Antibody Fv designs against a DUF4406 domain-containing protein

The target was a DUF4406 domain-containing protein from Actinomycetes, possibly one domain of it: MSKRIYIALPHGYTRETSYAAEDALTLLGYEPANPADNGTNDRANLCMLTQCDGVLLMPGWETSPMSTIAVTVAKHLNIPVGTYDQWSALAATGGQR

The starting Fv, numbered sequentially along each chain: VH: QVQLQQSGADLVRPGASVKLSCTASGFTIKTFGMHWVKQRPEQGLEWIGRILAQHNLIKYAPKFQDKATLTADTSSNTAYLQLSSLTSEDTAVYYCGRSDRLPSWGQGTTLTVSS VL: DIVMTQSQKLMSTSVGDRVSITCKASQIINNKLAWYQQKPGQSPKPLIYLASDRNTGVPDRFTGSGSGTDFTLTINNVQSDDLADYFCLQYSRASLTFGAGTKLELK

Backbone model:
Amino acid sequence: MSKRIYIALPHGYTRETSYAAEDALTLLGYEPANPADNGTNDRANLCMLTQCDGVLLMPGWETSPMSTIAVTVAKHLNIPVGTYDQWSALAATGGQR
Amino acid sequence: QVQLQQSGADLVRPGASVKLSCTASGFTIKTFGMHWVKQRPEQGLEWIGRILAQHNLIKYAPKFQDKATLTADTSSNTAYLQLSSLTSEDTAVYYCGRSDRLPSWGQGTTLTVSS
Amino acid sequence: DIVMTQSQKLMSTSVGDRVSITCKASQIINNKLAWYQQKPGQSPKPLIYLASDRNTGVPDRFTGSGSGTDFTLTINNVQSDDLADYFCLQYSRASLTFGAGTKLELK
Repeated sequence: MSKRIYIALPHGYTRETSYAAEDALTLLGYEPANPADNGTNDRANLCMLTQCDGVLLMPGWETSPMSTIAVTVAKHLNIPVGTYDQWSALAATGGQR
Repeated sequence: QVQLQQSGADLVRPGASVKLSCTASGFTIKTFGMHWVKQRPEQGLEWIGRILAQHNLIKYAPKFQDKATLTADTSSNTAYLQLSSLTSEDTAVYYCGRSDRLPSWGQGTTLTVSS
Repeated sequence: DIVMTQSQKLMSTSVGDRVSITCKASQIINNKLAWYQQKPGQSPKPLIYLASDRNTGVPDRFTGSGSGTDFTLTINNVQSDDLADYFCLQYSRASLTFGAGTKLELK
């Protein structure tokens, strides 16, 4: 059962760059949860976040109000937050088993 | 416009190695993963592997672990598939594609391995 | 590895008919399923992603359905240009796997 990782996207992301982030997580063995699929539906995106096992910080995520809210909620819920390199390191050591 | 231009058909001898190329335009291969697929008429499509150059991540299908080597040159926006120790079973059409939900595919490169 | 099974290798049809091509995954892949069309001498052409979302330029007579493990590509009002091989692809894992394909031909 793979961990589900919410993608904290920057302001002005494109669908294509969000799909690249999905692929990057899938390559590590994670299940991506991509807020781009819900568009501006903030309720749906927050609901999805609370069901995730982690958060991926994309470069520039701080520019997105929704991503900053998602990260804040994740921290309060003790949902791990990290960069791609941090998630990659964790997958390589098998710490996700 | 997303496009993938693959190298031309190649005829090689058994035991040799070959390096197939795939040059992207309309996007950078640094950001997007690139995959390679082998197709033989009776065998269908087989995934060889994919490379995500931004993070130096490469995954291979187990069947191709000792056969294929994936590399990328981000300065020329070109992905490469190297096949070693060629046999007649390597005779196929090889496709590259951008690795996302619905990859754009190159036109294919026909490789013929013949003595 | 997730095995993708297309139980029908060949389907005969007539222009104007409705055809359904099935694809079954050996494990749950949710909606991470794509459908491709391939004609002889051509590279695969993307039709459907996320099990049901049509790619740009694909006519709406092509519809995808299903989730989890059981998926269907339905072609309504079949046209002669639709005669091709059709195969599914799962992209829910790092390793991608393809169905063996279903050839659609004219009666």

All structures and binding effects described here were predicted by computation, and none was measured.

With heavy G33L installed, the Fv was predicted to be a far inferior binder. The glycine in CDR-H1 had just grazed target D23, and with leucine the complex could not be modelled with confidence. There was probably no room for a side chain so close to the target helix.

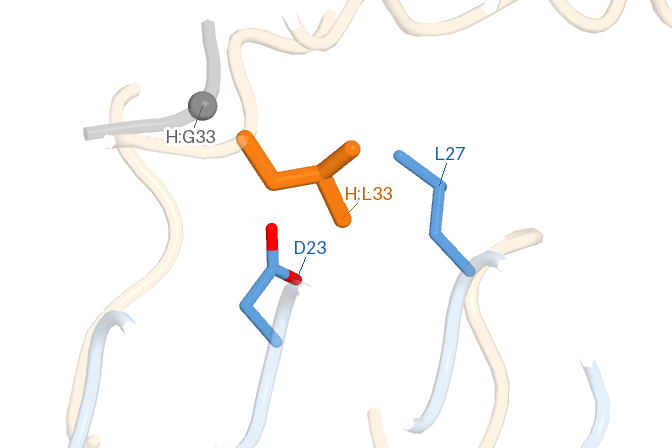
Heavy G33L laid onto the earlier pose, with the old residue in gray, the new one in orange and target D23 and L27 in blue. Each close-up shows one of several predicted models, with close polar atoms joined by dashes; a bond that most other predictions lack is treated as absent in the text.

For light R93G, predicted binding to the target was higher. This CDR-L3 position only brushed target T26, as either arginine or glycine, so the contacts did not explain the gain. Shedding a long, charged side chain that did little at the interface may have helped. This design became the baseline.

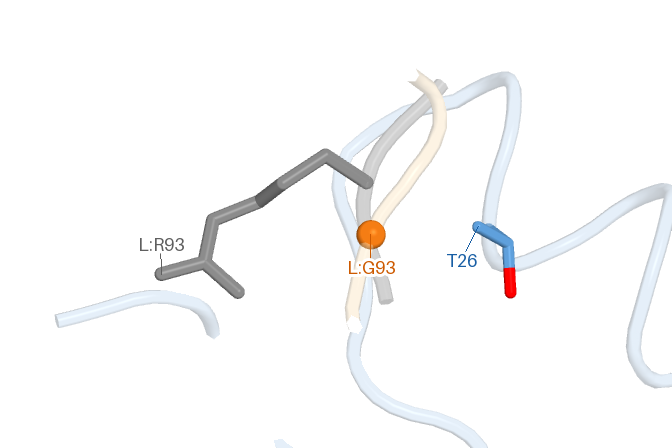
Light R93G beside target T26.

The binder was next altered by light L96S, and its modelled grip stayed about as it was. Neither leucine nor serine kept up any contact with the target. Some packing appeared elsewhere, including heavy L102 against target E16, to no net benefit, and the substitution was not kept.

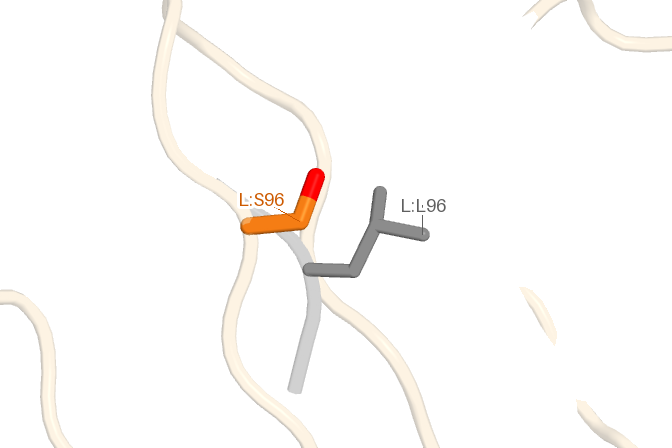
Light L96S, with no target residue near enough to draw.

With heavy R101Y, the Fv was expected to be a roughly equivalent binder. The CDR-H3 arginine had formed salt bridges with target E22 and D37, while packing against and hydrogen bonding to target Y19. Tyrosine gave up the salt bridges but kept both interactions with Y19, and heavy G33 and L52 gained contacts with target D23. The positive charge therefore seemed replaceable, though the baseline retained arginine.

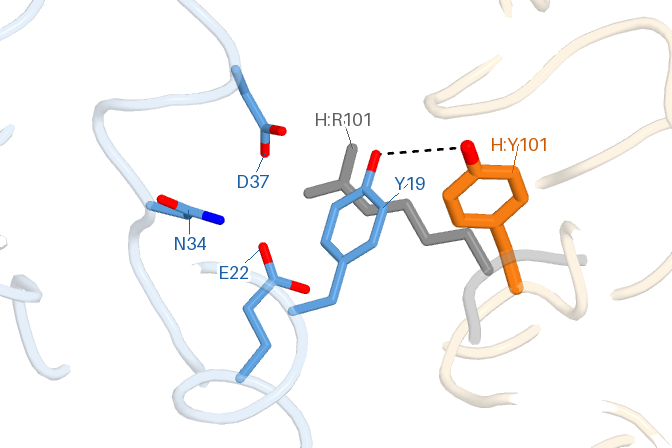
Heavy R101Y with target Y19, E22, N34 and D37.

For heavy K59L/S99D, computed binding was much lower. Heavy K59 had lain at the edge of target L27, and heavy S99 had hydrogen bonded to target D23. The new design gave no reliable docked structure. An aspartate facing another aspartate was a plausible cause, but this design could not separate the two substitutions.

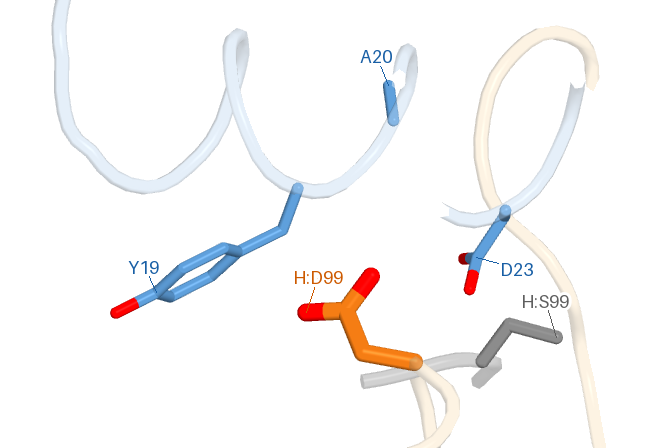
Heavy S99D with target Y19, A20 and D23.

Heavy R101I loosened the predicted grip. Isoleucine made no lasting contact with the target, losing the interactions with Y19 as well as the salt bridges to E22 and D37. Light K32 picked up a salt bridge to E22, which was not enough. Set beside the tyrosine result, this suggested that the position needed a side chain able to reach Y19 and hydrogen bond to it.

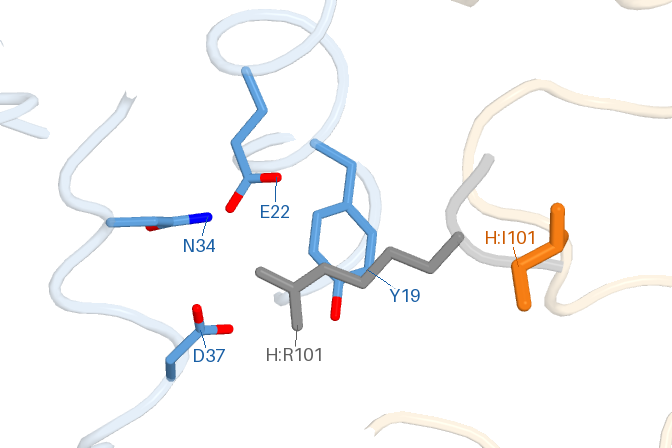
Heavy R101I with target Y19, E22, N34 and D37.

Carrying heavy T31D/P103K, the Fv was modelled as a superior binder. Heavy position 31 stayed in marginal contact with target A20, while the lysine came just within reach of target Y19, which the proline had not engaged. Elsewhere, the heavy G33 backbone hydrogen bonded to target D23 and heavy L52 packed against it, although heavy F32 left A20. The gain may have been indirect and could not be assigned to either substitution. Both entered the baseline.

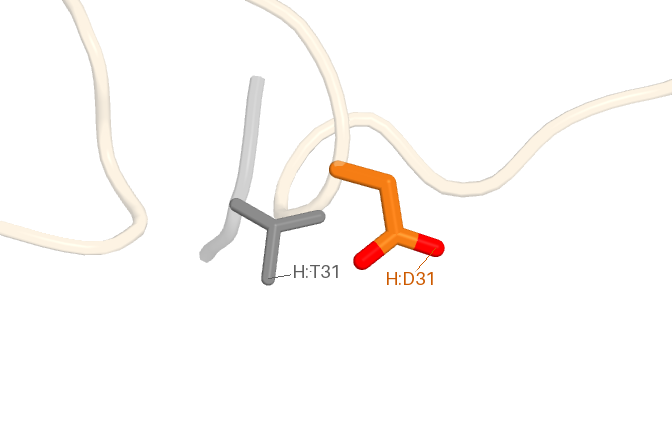
Heavy T31D, with no target residue within drawing range.

For heavy L57F with light L50V, expected binding fell sharply. Heavy L57 in CDR-H2 had rested on target L27 and L28, whereas phenylalanine met L28 and A91. The light-chain position moved from target D37 to Y19. The whole Fv shifted, and target D23 lost both its salt bridge to heavy R50 and its hydrogen bond to heavy G33. Either substitution might have displaced the binder, and new contacts such as light D53 with target R15 did not compensate.

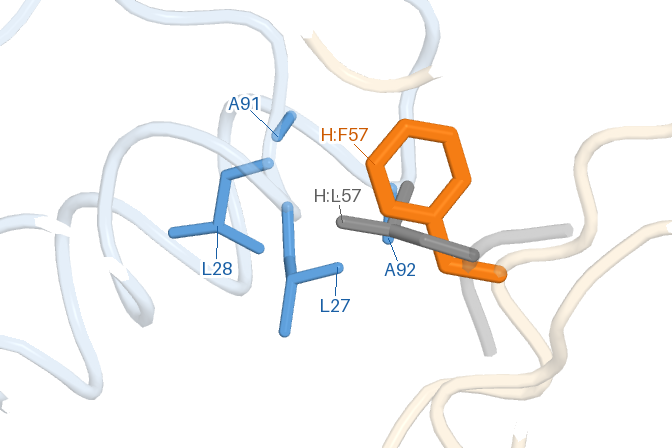
Heavy L57F with target L27, L28, A91 and A92, the old binder laid onto the new pose.

The binder was then changed by heavy S99W, which weakened its computed hold. Tryptophan lay against target Y19 and D23 but lacked the serine's hydrogen bond to D23. Added bulk apparently made a poor replacement for a small polar group next to this carboxylate.

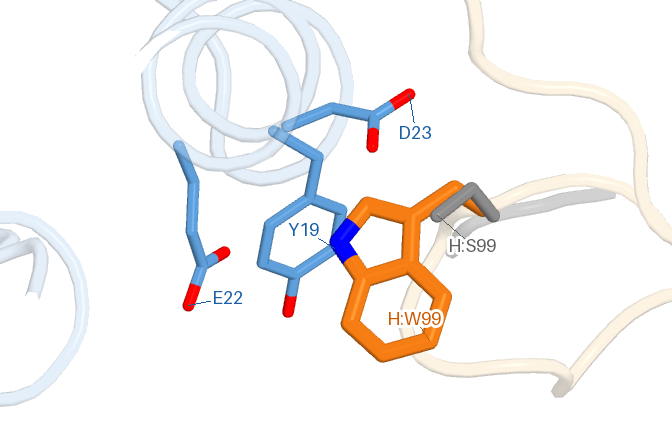
Heavy S99W with target Y19, E22 and D23.

With heavy G33H, the prediction was for a much poorer binder. In the baseline, the glycine backbone hydrogen bonded to target D23, and with histidine no dependable binding arrangement emerged. A polar ring had fared as badly as leucine, which pointed to size as the problem.

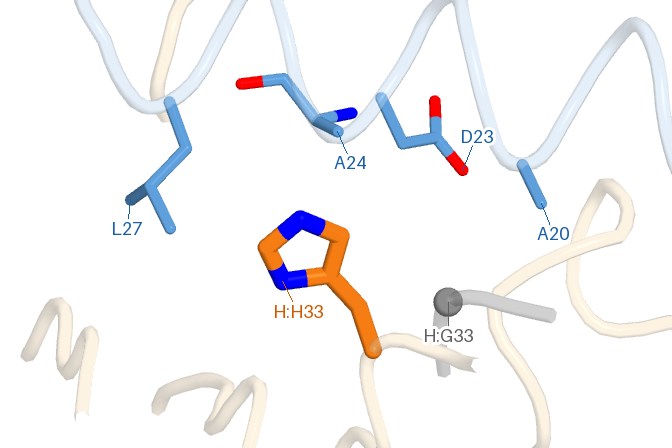
Heavy G33H with target A20, D23, A24 and L27.

For heavy L57P, modelled binding was far lower. Proline still touched target L27 but no longer reached L28, and heavy G33, L52 and S99 all lost their contacts with target D23. The short, rigid residue may have reshaped CDR-H2 as well as covering less of the hydrophobic patch.

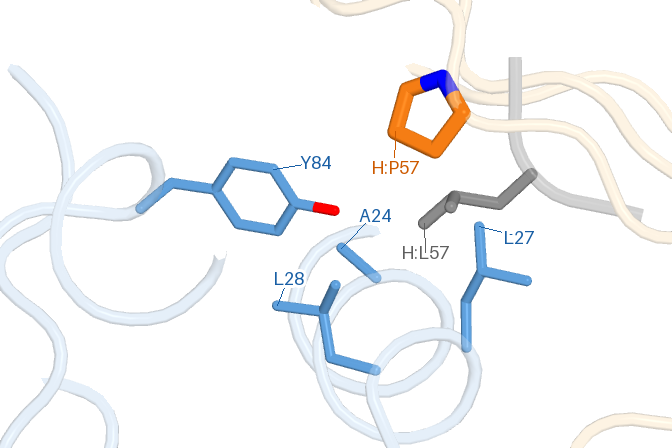
Heavy L57P with target A24, L27, L28 and Y84.

Heavy H55F/D100L greatly loosened the expected grip. Heavy H55 had leaned on target Y84, and phenylalanine extended that contact to A20, A21, A24 and M58. Heavy D100 had packed against target Y19, whereas leucine only skimmed Y19 and D23. The hydrogen bonds from heavy G33 and S99 to D23 disappeared. Wider hydrophobic contact did not appear to offset these losses, although neither substitution could be blamed alone.

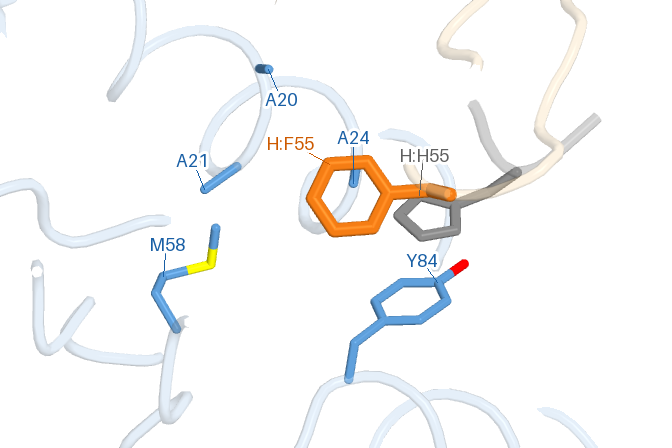
Heavy H55F with target A20, A21, A24, M58 and Y84.

With heavy R50Y/D100Y in place, the Fv was computed to be an inferior binder. Tyrosine at heavy 50 kept the packing against target L27 but could not form the arginine's salt bridge to target D23. Tyrosine at heavy 100 lay against target Y19, as the aspartate had. The Fv moved, and heavy L52, L57 and R101 each lost packing. The missing salt bridge was a likely contributor, though it was not tested by itself.

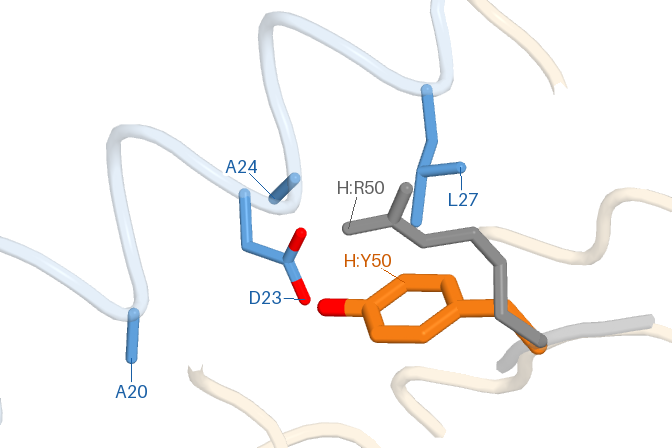
Heavy R50Y with target A20, D23, A24 and L27, the old binder laid onto the new pose.

For heavy S99D on its own, predicted binding was much lower. The serine's hydrogen bond to target D23 gave way to two negative charges close together, which presumably repelled each other. This substitution could thus have accounted for the earlier heavy K59L/S99D result, leaving the effect of K59L unknown.

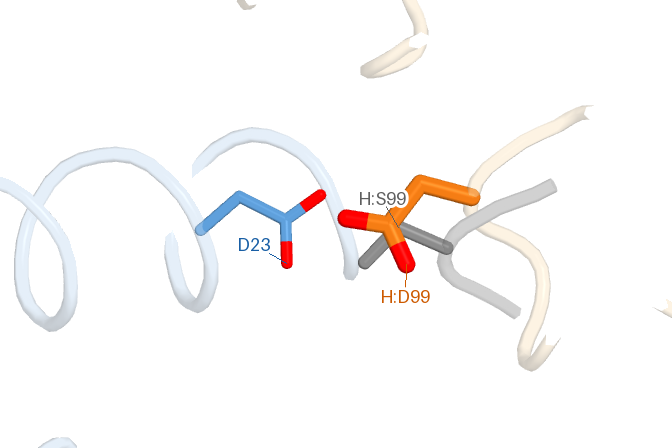
Heavy S99D beside target D23.

The binder was altered by heavy D100A, and its modelled grip tightened. The aspartate had packed against target Y19. Alanine instead sat against target E22 and D23, with its backbone hydrogen bonding to D23. Heavy H35 gained a hydrogen bond to D23 and heavy R50 one to target T26, while heavy S99 let go of D23 and heavy L57 of target L28. Removing a negative charge probably let CDR-H3 settle against this acidic surface. The design became the baseline.

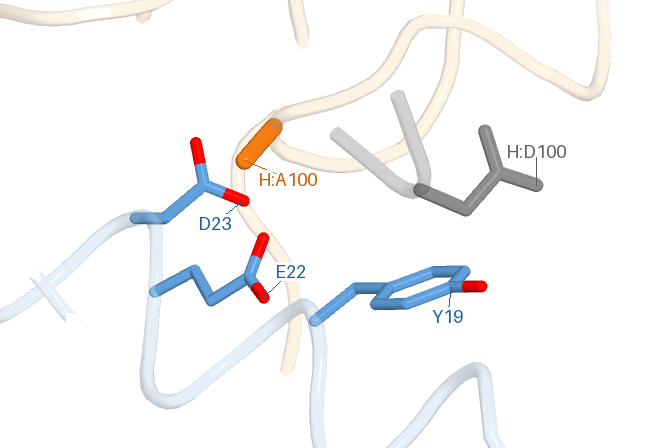
Heavy D100A with target Y19, E22 and D23, the old binder laid onto the new pose.

With heavy A100I, the Fv was predicted to be a stronger binder than the baseline. Isoleucine preserved the backbone hydrogen bond to target D23 and packed against D23 and T26 instead of E22 and D23. Heavy G33 and L52 lost their contacts with D23, but the branched side chain seemed to fill the space toward T26 well, and it was carried forward. Leucine and tyrosine had been tried here only alongside other substitutions, so those designs set no clear limit on size.

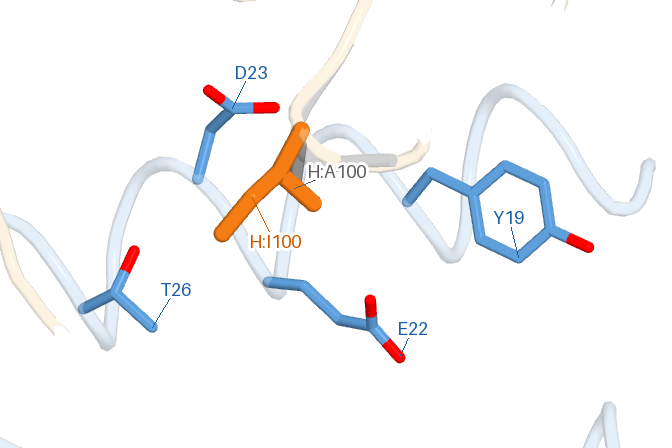
Heavy A100I with target Y19, E22, D23 and T26.

For light A94L, computed binding was lower. The CDR-L3 alanine had made glancing contact with target T26 and L27, and leucine packed more fully against L27. However, a hydrogen bond that heavy S99 now made to target E16 was lost. The larger side chain may have nudged the Fv out of its fit.

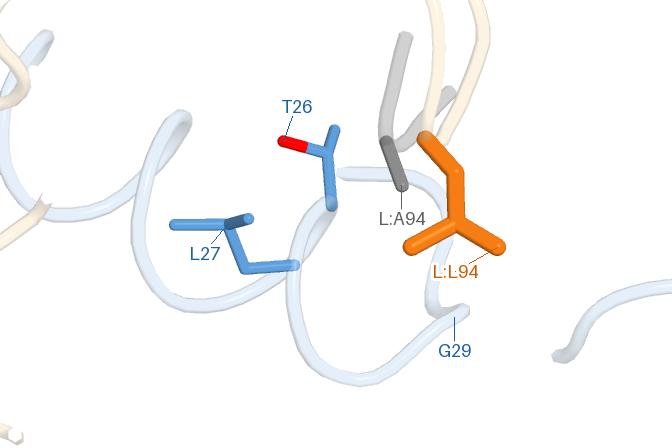
Light A94L with target T26, L27 and G29.

Heavy R50P with light G93S loosened the predicted hold. Proline kept the contact with target L27 but lost the arginine's salt bridge to D23 and hydrogen bond to T26. The light-chain serine, like glycine, hardly met T26. Heavy R101 also came close to the like-charged target R15, and heavy S99 lost its bond to E16. The contacts pointed mainly to R50P, though the pairing left this an inference.

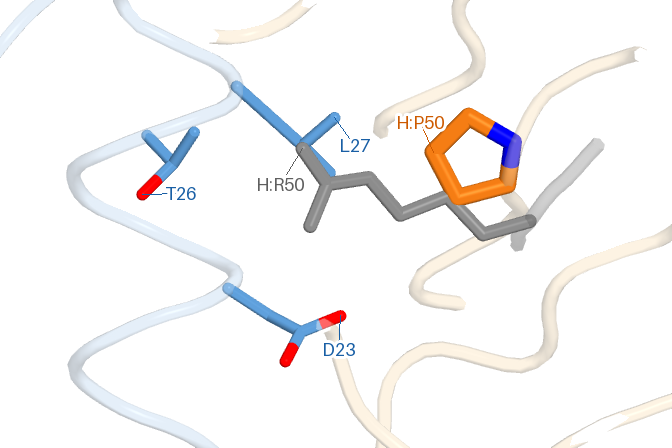
Heavy R50P with target D23, T26 and L27.

The best design combined heavy T31D/D100I/P103K with light R93G. It was predicted to bind far better than the starting Fv, with a confidently modelled interface: VH: QVQLQQSGADLVRPGASVKLSCTASGFTIKDFGMHWVKQRPEQGLEWIGRILAQHNLIKYAPKFQDKATLTADTSSNTAYLQLSSLTSEDTAVYYCGRSIRLKSWGQGTTLTVSS VL: DIVMTQSQKLMSTSVGDRVSITCKASQIINNKLAWYQQKPGQSPKPLIYLASDRNTGVPDRFTGSGSGTDFTLTINNVQSDDLADYFCLQYSGASLTFGAGTKLELK

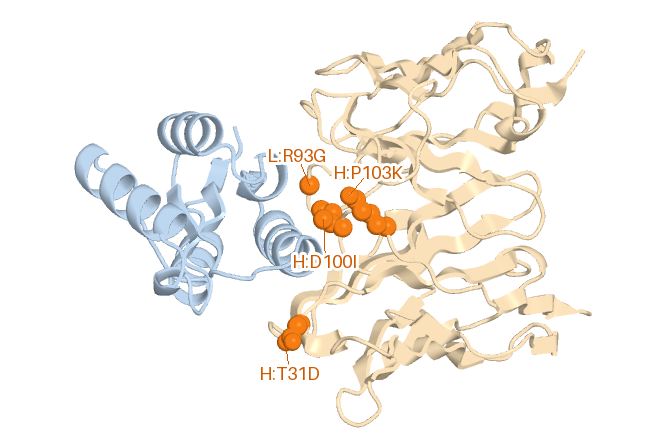
The final complex, with the target in pale blue, the binder in pale orange and the side chains that differ from the start as orange spheres.

Overall, the predictions favored a binder that fitted closely along the target helix from E16 to L27 and complemented its acidic side chains. Target D23 was central, held by a salt bridge from heavy R50 and hydrogen bonds from heavy H35 and the heavy I100 backbone. The preferred residues nearby were glycine at heavy 33, a small polar serine at heavy 99 and an uncharged side chain at heavy 100, where isoleucine did best. Heavy R98, S99 and F32 engaged target E16.

Target Y19 was best served by a long side chain at heavy 101 that could both pack and hydrogen bond, either arginine or tyrosine, and heavy K103 also bonded to it in the final model. Heavy L52 and L57 gave hydrophobic cover to the patch at target A24 and L27, with heavy H55 against Y84. The light chain worked at the rim, with N30 on target E31, K32 on the P32 backbone and L50 on D37, and small residues were favored at light 93 and 94.

The predictions disfavored negative charge at heavy 99 or 100, bulk at heavy 33 or 99, isoleucine at heavy 101 and proline at heavy 57. Replacing heavy R50 also looked costly, although it was only tried in pairs. Extra hydrophobic contact was no guarantee of better predicted binding, particularly when it came at the expense of polar bonds to D23 or E16.